Researcher: The target is an endospore appendages core domain-containing protein from Bacillaceae.

Target sequence: MCGSQGSNLDCCCCPNRVVFQEKICGNLTGPLPVSGTTSFVAWVAPAVNDYFQGTFEIFNAGPAGTISAEVIDTSGTIFPIVATPGNSISVSVNNPASLTIISVPLGTSGTFCINLYKSIFA

Starting binder: SMEAFIAVIAQLLEAPYEEAERGVRAWFSGEYREALRFYEKQLRRLEGDPQKAAFIRRRIRMLRKRIAAQ

Structure prediction before any mutation:
């Protein structure tokens, strides 16, 4: 049975929701944007979007200049991130849809890290 | 801050700060038609840059949805 004494298929027909956490990190090396058709988008939610929350971090390793990014949720609300050298900035966003890196200056490096939470039936 | 974010958008779109300020503040205040006019103008200038055009098209699409919902 599905965690109760039901001893019948009712328990198996009413599964609990389980929250999964996913972590995605990547490196940022300026300059961004670059000439041509290079993508600025670090993450895009899938068309069937189960992610109900995410935390988006930008770390600026310096030595100079700011790293700028934005998170957009499924409603179109914009959550800007502007990280100064040596610092990390994070935002937590409900129903996130994308993380876009707007600029990384020449000679600047850093990282992005994303913690995503989705709910599925187990 | 809002001013830092406006400066980033102005720099990305190579637009005067004052013009970007009007467009960005319009979005945050719910004046979506004004914001749409700003981004449509920028798209015409920047269609030759695929990454910038994709960014702008996504914003235009969101604005059109919000206007339609009013």
């Amino acid at each position: 049975m599905c965690g109760s004494q039901g001893s019948n298929l009712d328990c198996c027909c009413c599964p609990n929701r389980v929250v999964f956490q996913e972590k995605i990190c990547g490196n940022l090396t300026g300059p961004l944007p670059v000439s041509g058709t290079t993508s600025f988008v670090a993450w895009v939610a899938p068309a069937v979007n189960d992610y109900f929350q995410g935390t988006f971090e930008i770390f600026n390793a310096g030595p100079a200049g700011t790293i700028s990014a934005e998170v957009i949720d499924t409603s179109g609300t914009i959550f800007p991130i502007v990280a100064t050298p040596g610092n990390s900035i994070s935002v937590s966003v409900n129903n996130p849809a994308s993380l876009t890196i707007i600029s990384v200056p020449l000679g600047t490096s850093g990282t992005f890290c994303i913690n995503l939470y989705k709910s599925i039936f187990a | 801050s809002m001013e830092a974010f406006i400066a980033v958008i102005a720099q990305l779109l190579e637009a005067p700060y004052e013009e970007a300020e009007r467009g960005v503040r319009a979005w945050f205040s719910g004046e979506y038609r004004e914001a749409l006019r700003f981004y449509e103008k920028q798209l015409r200038r920047l269609e030759g840059d695929p990454q910038k055009a994709a960014f702008i098209r996504r914003r235009i699409r969101m604005l059109r949805k919000r206007i339609a919902a009013q």

Every structure and binding effect discussed here is computed, not measured.

The first mutant is R59K, in the binder's helix 4. What does the arginine touch, and what follows?

Modeller: Its contacts are unknown, because the model cannot reliably place the starting binder on the target. The mutant is predicted to bind more weakly. Lysine keeps the positive charge, but this pose is uncertain too, so no contact explains the loss.

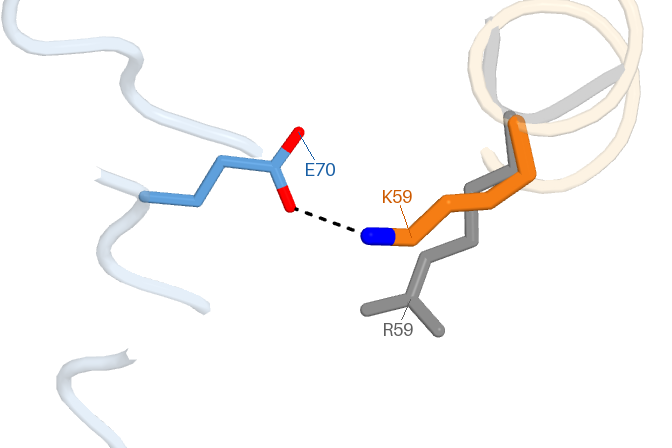
Binder change R59K near target E70, with the old binder overlaid on the new pose, the old side chain gray, the new one orange and the target residue blue. Dashes in these pictures mark polar contacts in a single prediction; the discussion ignores those that don't recur across predictions.

Researcher: What about I9T, in helix 1, where the isoleucine's partners are equally unknown?

Modeller: By the model, this mutant is less likely to bind than the start. It has no dependable pose. Threonine is more polar and less suited to a helix, which might unsettle the binder itself.

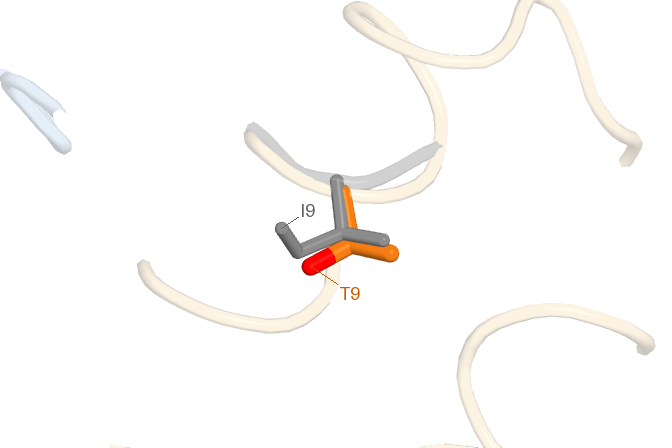
Binder change I9T in overlay, with no target residue close enough to draw.

Researcher: Q51S+M62Y+R66H replaces three helix 4 residues, none with assigned contacts. How does it compare?

Modeller: It is predicted to bind more weakly than the start. Its placement remains unclear, and the blame cannot be divided among the three changes.

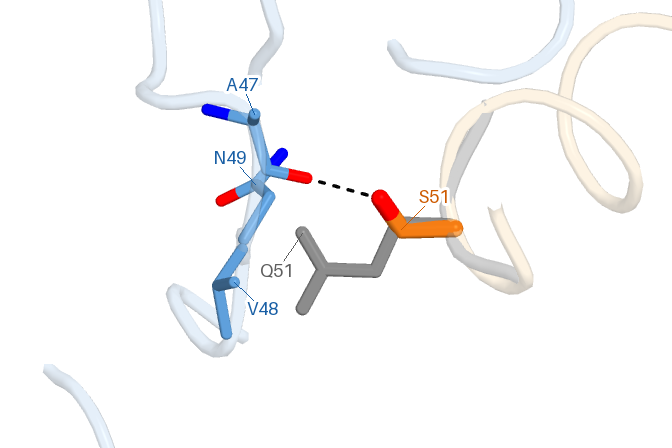
Binder change Q51S in overlay, with target A47, V48 and N49.

Researcher: And R58N, at another helix 4 arginine with no known partner?

Modeller: Predicted binding is about the same, so the start stays the running best. The pose is still unresolved, but this charge seems dispensable in the starting sequence.

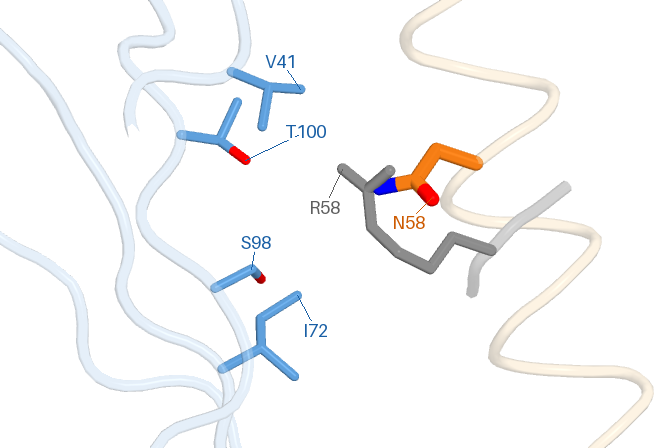
Binder change R58N, with target V41, I72, S98 and T100.

Researcher: R66Q removes a charge near the end of that helix, again without known contacts. What happens?

Modeller: The model makes binding less likely. No trustworthy pose emerges to show whether the arginine's charge or its reach is missed.

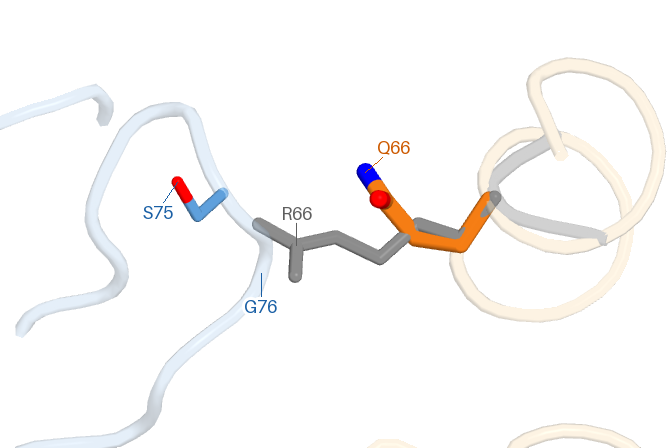
Binder change R66Q in overlay, with target S75 and G76.

Researcher: In helix 1, F5I trades a ring with no assigned partners for a branched side chain. How does that fare?

Modeller: This mutant is expected to bind more weakly than the start. Its contacts are uncertain, though the lost bulk or isoleucine's fit in a helix could matter.

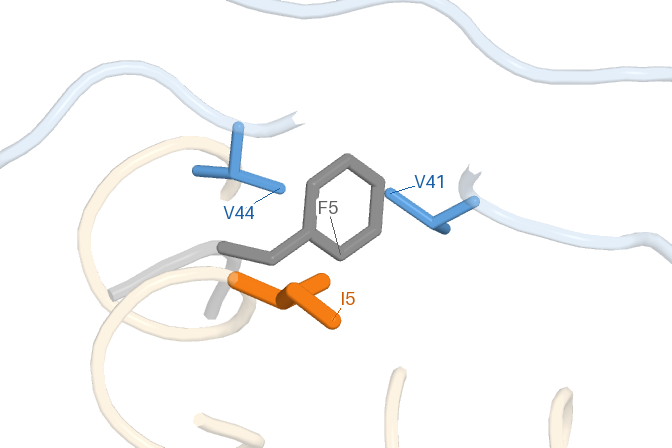
Binder change F5I in overlay, with target V41 and V44.

Researcher: What about W27L+R58Q+R59K, spanning helices 2 and 4?

Modeller: None of the old residues has a reliable contact. The combination is less likely to bind, by the model, and cannot be placed securely either. R59K is unfavorable alone and may contribute, but the other two effects cannot be separated.

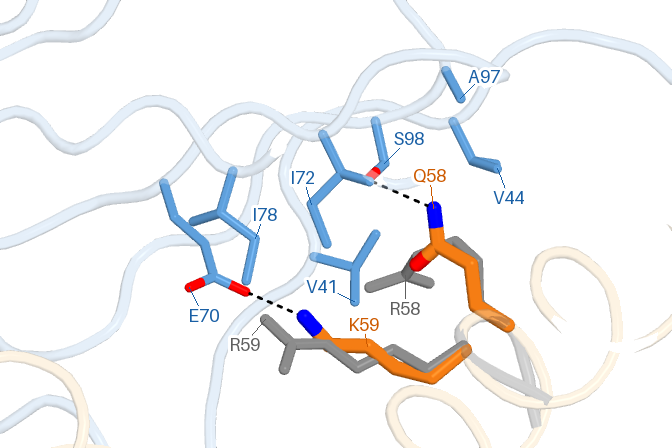
Binder changes R58Q and R59K in overlay, with target residues including E70, I72, I78 and S98.

Researcher: F5S puts a small polar residue in place of that same helix 1 phenylalanine. What is the result?

Modeller: It is predicted to bind more weakly, leaving the start as the running best. There is no firm pose to interpret, but serine and isoleucine both remove the ring, suggesting that an aromatic side chain is useful here.

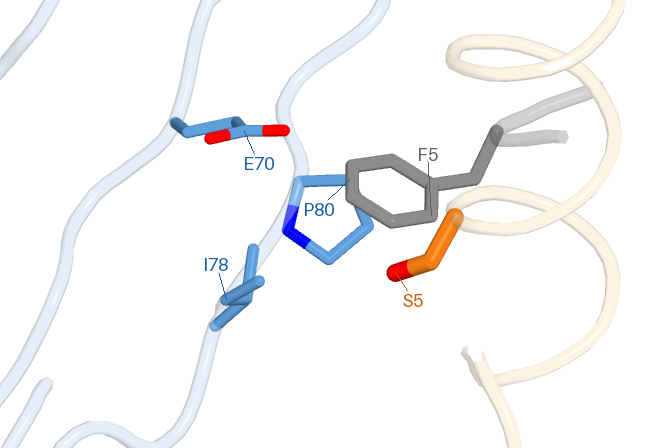
Binder change F5S, with target E70, I78 and P80.

Researcher: M62I replaces a helix 4 methionine whose contacts are also undefined. How does it do?

Modeller: The mutant is predicted to bind more tightly and becomes the running best. The binder now has a credible pose, with its I62 just grazing target I72 and G76. A stiffer hydrophobic side chain may suit that patch, although such light contact hardly explains the gain.

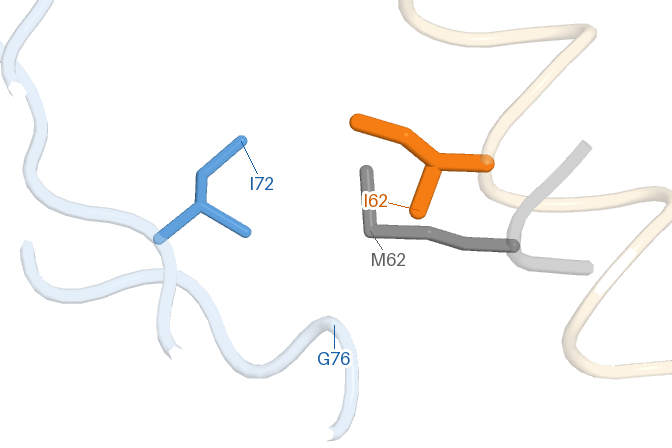
Binder change M62I, with target I72 and G76.

Researcher: With M62I carried forward, what does L12R do?

Modeller: Binder L12, in helix 1, rests against P33 in a target loop. With arginine there, the design is far less likely to bind, by the model, and the pose becomes unreliable again. A long, charged side chain probably makes a poor partner for the nonpolar proline ring.

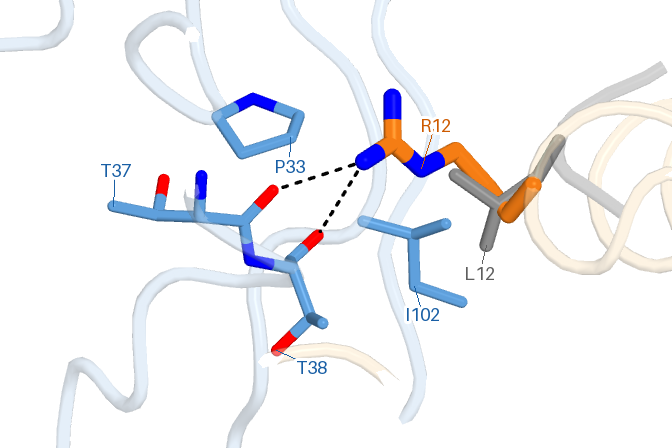
Binder change L12R, with target P33, T37, T38 and I102.

Researcher: And L12I, at the same contact with target P33?

Modeller: It is predicted to bind far more weakly than the running best, and also loses the defined pose. Hydrophobicity alone therefore seems insufficient. Isoleucine branches closer to the backbone, so both results may reflect a need for leucine's shape. The binder keeps L12.

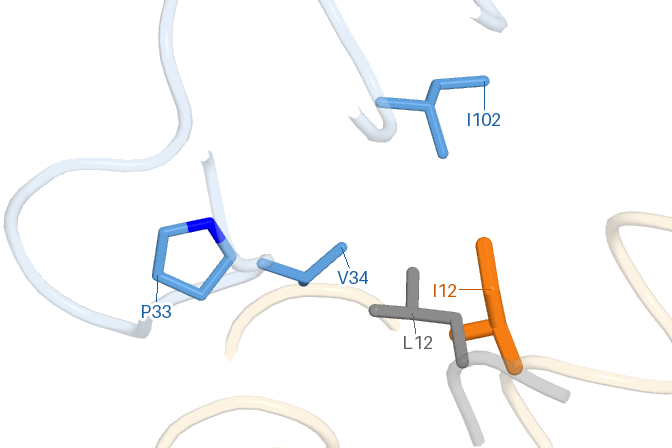
Binder change L12I, with target P33, V34 and I102.

Researcher: Next is F5Y+W27L+R66K. What do the old residues touch in the running best?

Modeller: Binder F5 lies against target I78, P80, V82 and I102. Binder W27 hydrogen-bonds to the backbone of target G76 and leans on I78. Binder R66 hydrogen-bonds to the backbone of target S75 and contacts S75 and G76. The mutant is predicted to bind far more tightly, and all three changes carry forward.

Researcher: What differs at the interface?

Modeller: Binder Y5 hydrogen-bonds to target E70 while still covering P80 and V82. Binder L27 only brushes target I78. Binder K66 keeps the bond to target S75 and the G76 contact, and adds a hydrogen bond to T77.

Elsewhere, binder R59 settles against target I78, and binder I62 against target I72 and G76. Binder Q51 leaves target S35, and binder R58 loses its salt bridge to target E70 and its hydrogen bond to S98. Tyrosine plausibly suits a nonpolar patch with an acidic residue at its edge, but no mutant isolates any of these changes, so they share the credit.

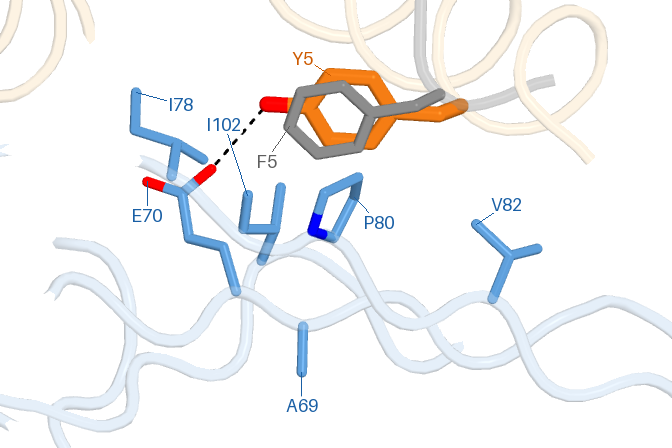
Binder change F5Y, with target residues including E70, I78, P80 and V82.

Researcher: On that background, what comes of V8A in helix 1?

Modeller: Binder V8 sits against target S68. The alanine mutant is far more likely to bind, by the model, and becomes the running best. Binder A8 contacts target I102 instead, and binder F55 now reaches it too. Binder L12 meets target T38, and binder Q51 hydrogen-bonds to that threonine's backbone, while binder K66 loses its bond to target T77. The smaller, helix-favoring alanine probably lets the binder seat more snugly against the target's strands.

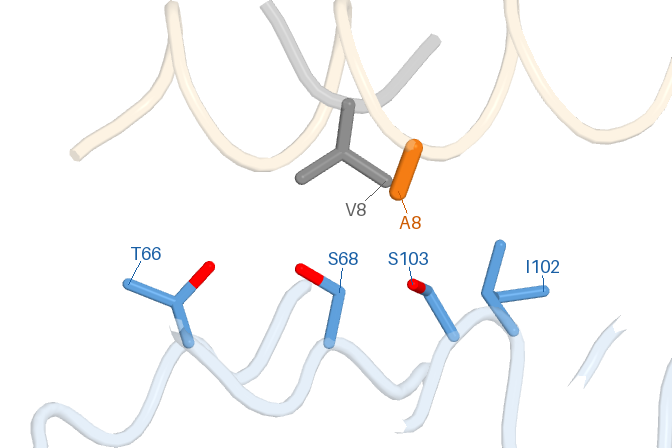
Binder change V8A, with target T66, S68, I102 and S103.

Researcher: What about F28E, in helix 2?

Modeller: The ring of binder F28 covers target I78 and P80. The mutant is predicted to bind more weakly. Glutamate finds no lasting partner, and binder Q51 loses its backbone bond to target T38. A charged group is probably a poor substitute for a ring over these nonpolar residues.

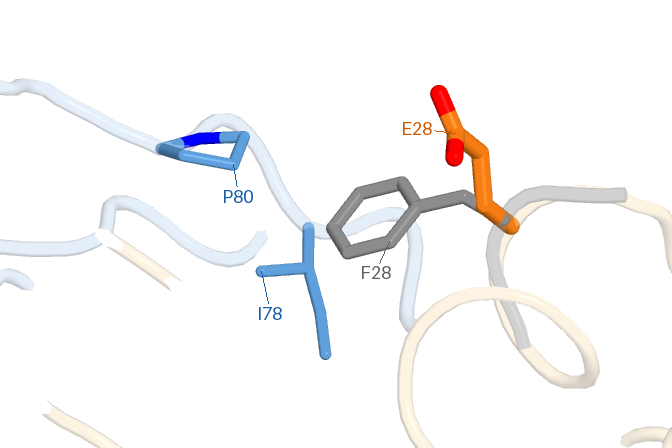
Binder change F28E, with target I78 and P80.

Researcher: How does R59L compare with the running best?

Modeller: Here binder R59 forms a salt bridge with target E70 and lies along I78. Leucine makes binding less likely, by the model. It merely skims target I78 and cannot pair with the acid. Since lysine also falls short in the starting design, arginine's reach and broad charged tip may matter as well as its charge.

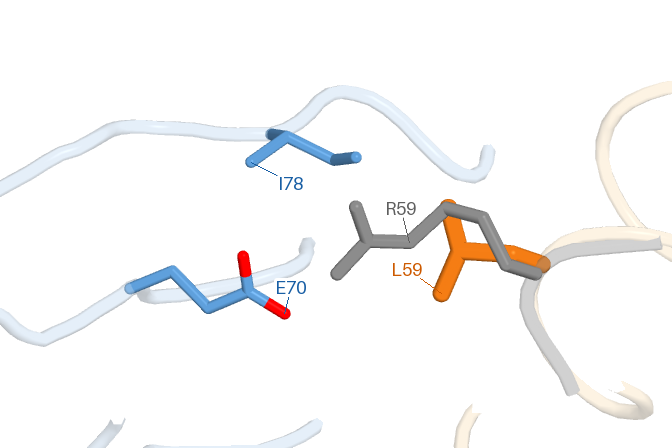
Binder change R59L, with target E70 and I78.

Researcher: And Q51E, in helix 4?

Modeller: Binder Q51 contacts target T37 and T38 and hydrogen-bonds to the T38 backbone. The mutant is predicted to bind about as tightly, so the running best stands. Glutamate keeps those interactions and also touches target F40. The similar shape of the two side chains may count for more here than their charge.

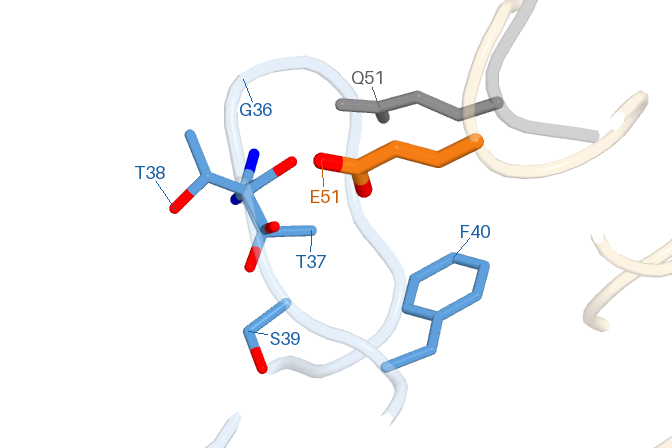
Binder change Q51E, with target G36, T37, T38, S39 and F40.

Researcher: What happens with I9L+L27W+F28L?

Modeller: Binder I9 makes glancing contact with target I102, binder L27 now rests on target I78, and binder F28 covers target I78 and P80. This mutant is predicted to bind far more weakly.

Binder L9 remains marginal against target I102. Binder W27 contacts target I78 and regains the G76 backbone bond, but binder L28 scarcely reaches target I78 and leaves P80. Binder R59 also comes off target I78, while binder K66 gains packing against target S75. Thinner coverage of the nonpolar patch would fit the F28E result, though no single change can be blamed.

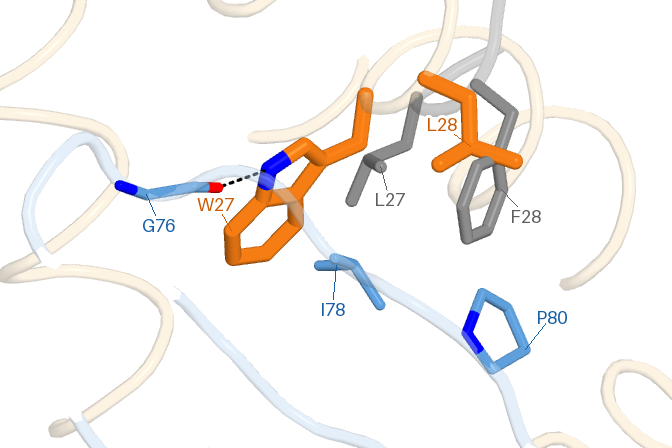
Binder changes L27W and F28L, with target G76, I78 and P80.

Researcher: Which design is best overall?

Modeller: The one carrying F5Y+V8A+W27L+M62I+R66K. It has a confidently modelled interface and is predicted to bind far more tightly than the start.

Its sequence: SMEAYIAAIAQLLEAPYEEAERGVRALFSGEYREALRFYEKQLRRLEGDPQKAAFIRRRIRILRKKIAAQ

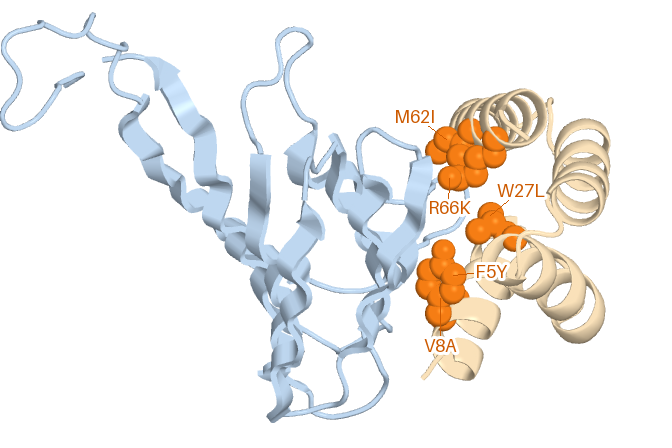
The whole final complex, with the target pale blue, the binder pale orange and the side chains changed from the start as orange spheres.

Researcher: So what does this target want from a binder?

Modeller: The predictions favor nonpolar coverage of its exposed strands. That means an aromatic ring at binder position 28 over target I78 and P80, with binder L27 alongside, and isoleucine at binder position 62 against target I72 and G76. Near target I102 they favor a small alanine at binder position 8, accompanied by binder F55. Leucine suits binder position 12, beside the target loop holding P33 and T38.

Polar contacts border that core. Binder Y5 and R59 both engage target E70, while binder Q51 and K66 hydrogen-bond to the target backbone at T38 and S75, respectively. Binder position 51 also accepts glutamate, and the support for choosing Y5, L27 and K66 applies to them as a set.

The predictions argue against removing the rings at binder positions 5 and 28, replacing binder R59 with lysine or leucine, using the bulkier valine at position 8, or exchanging binder L12 for arginine or even isoleucine.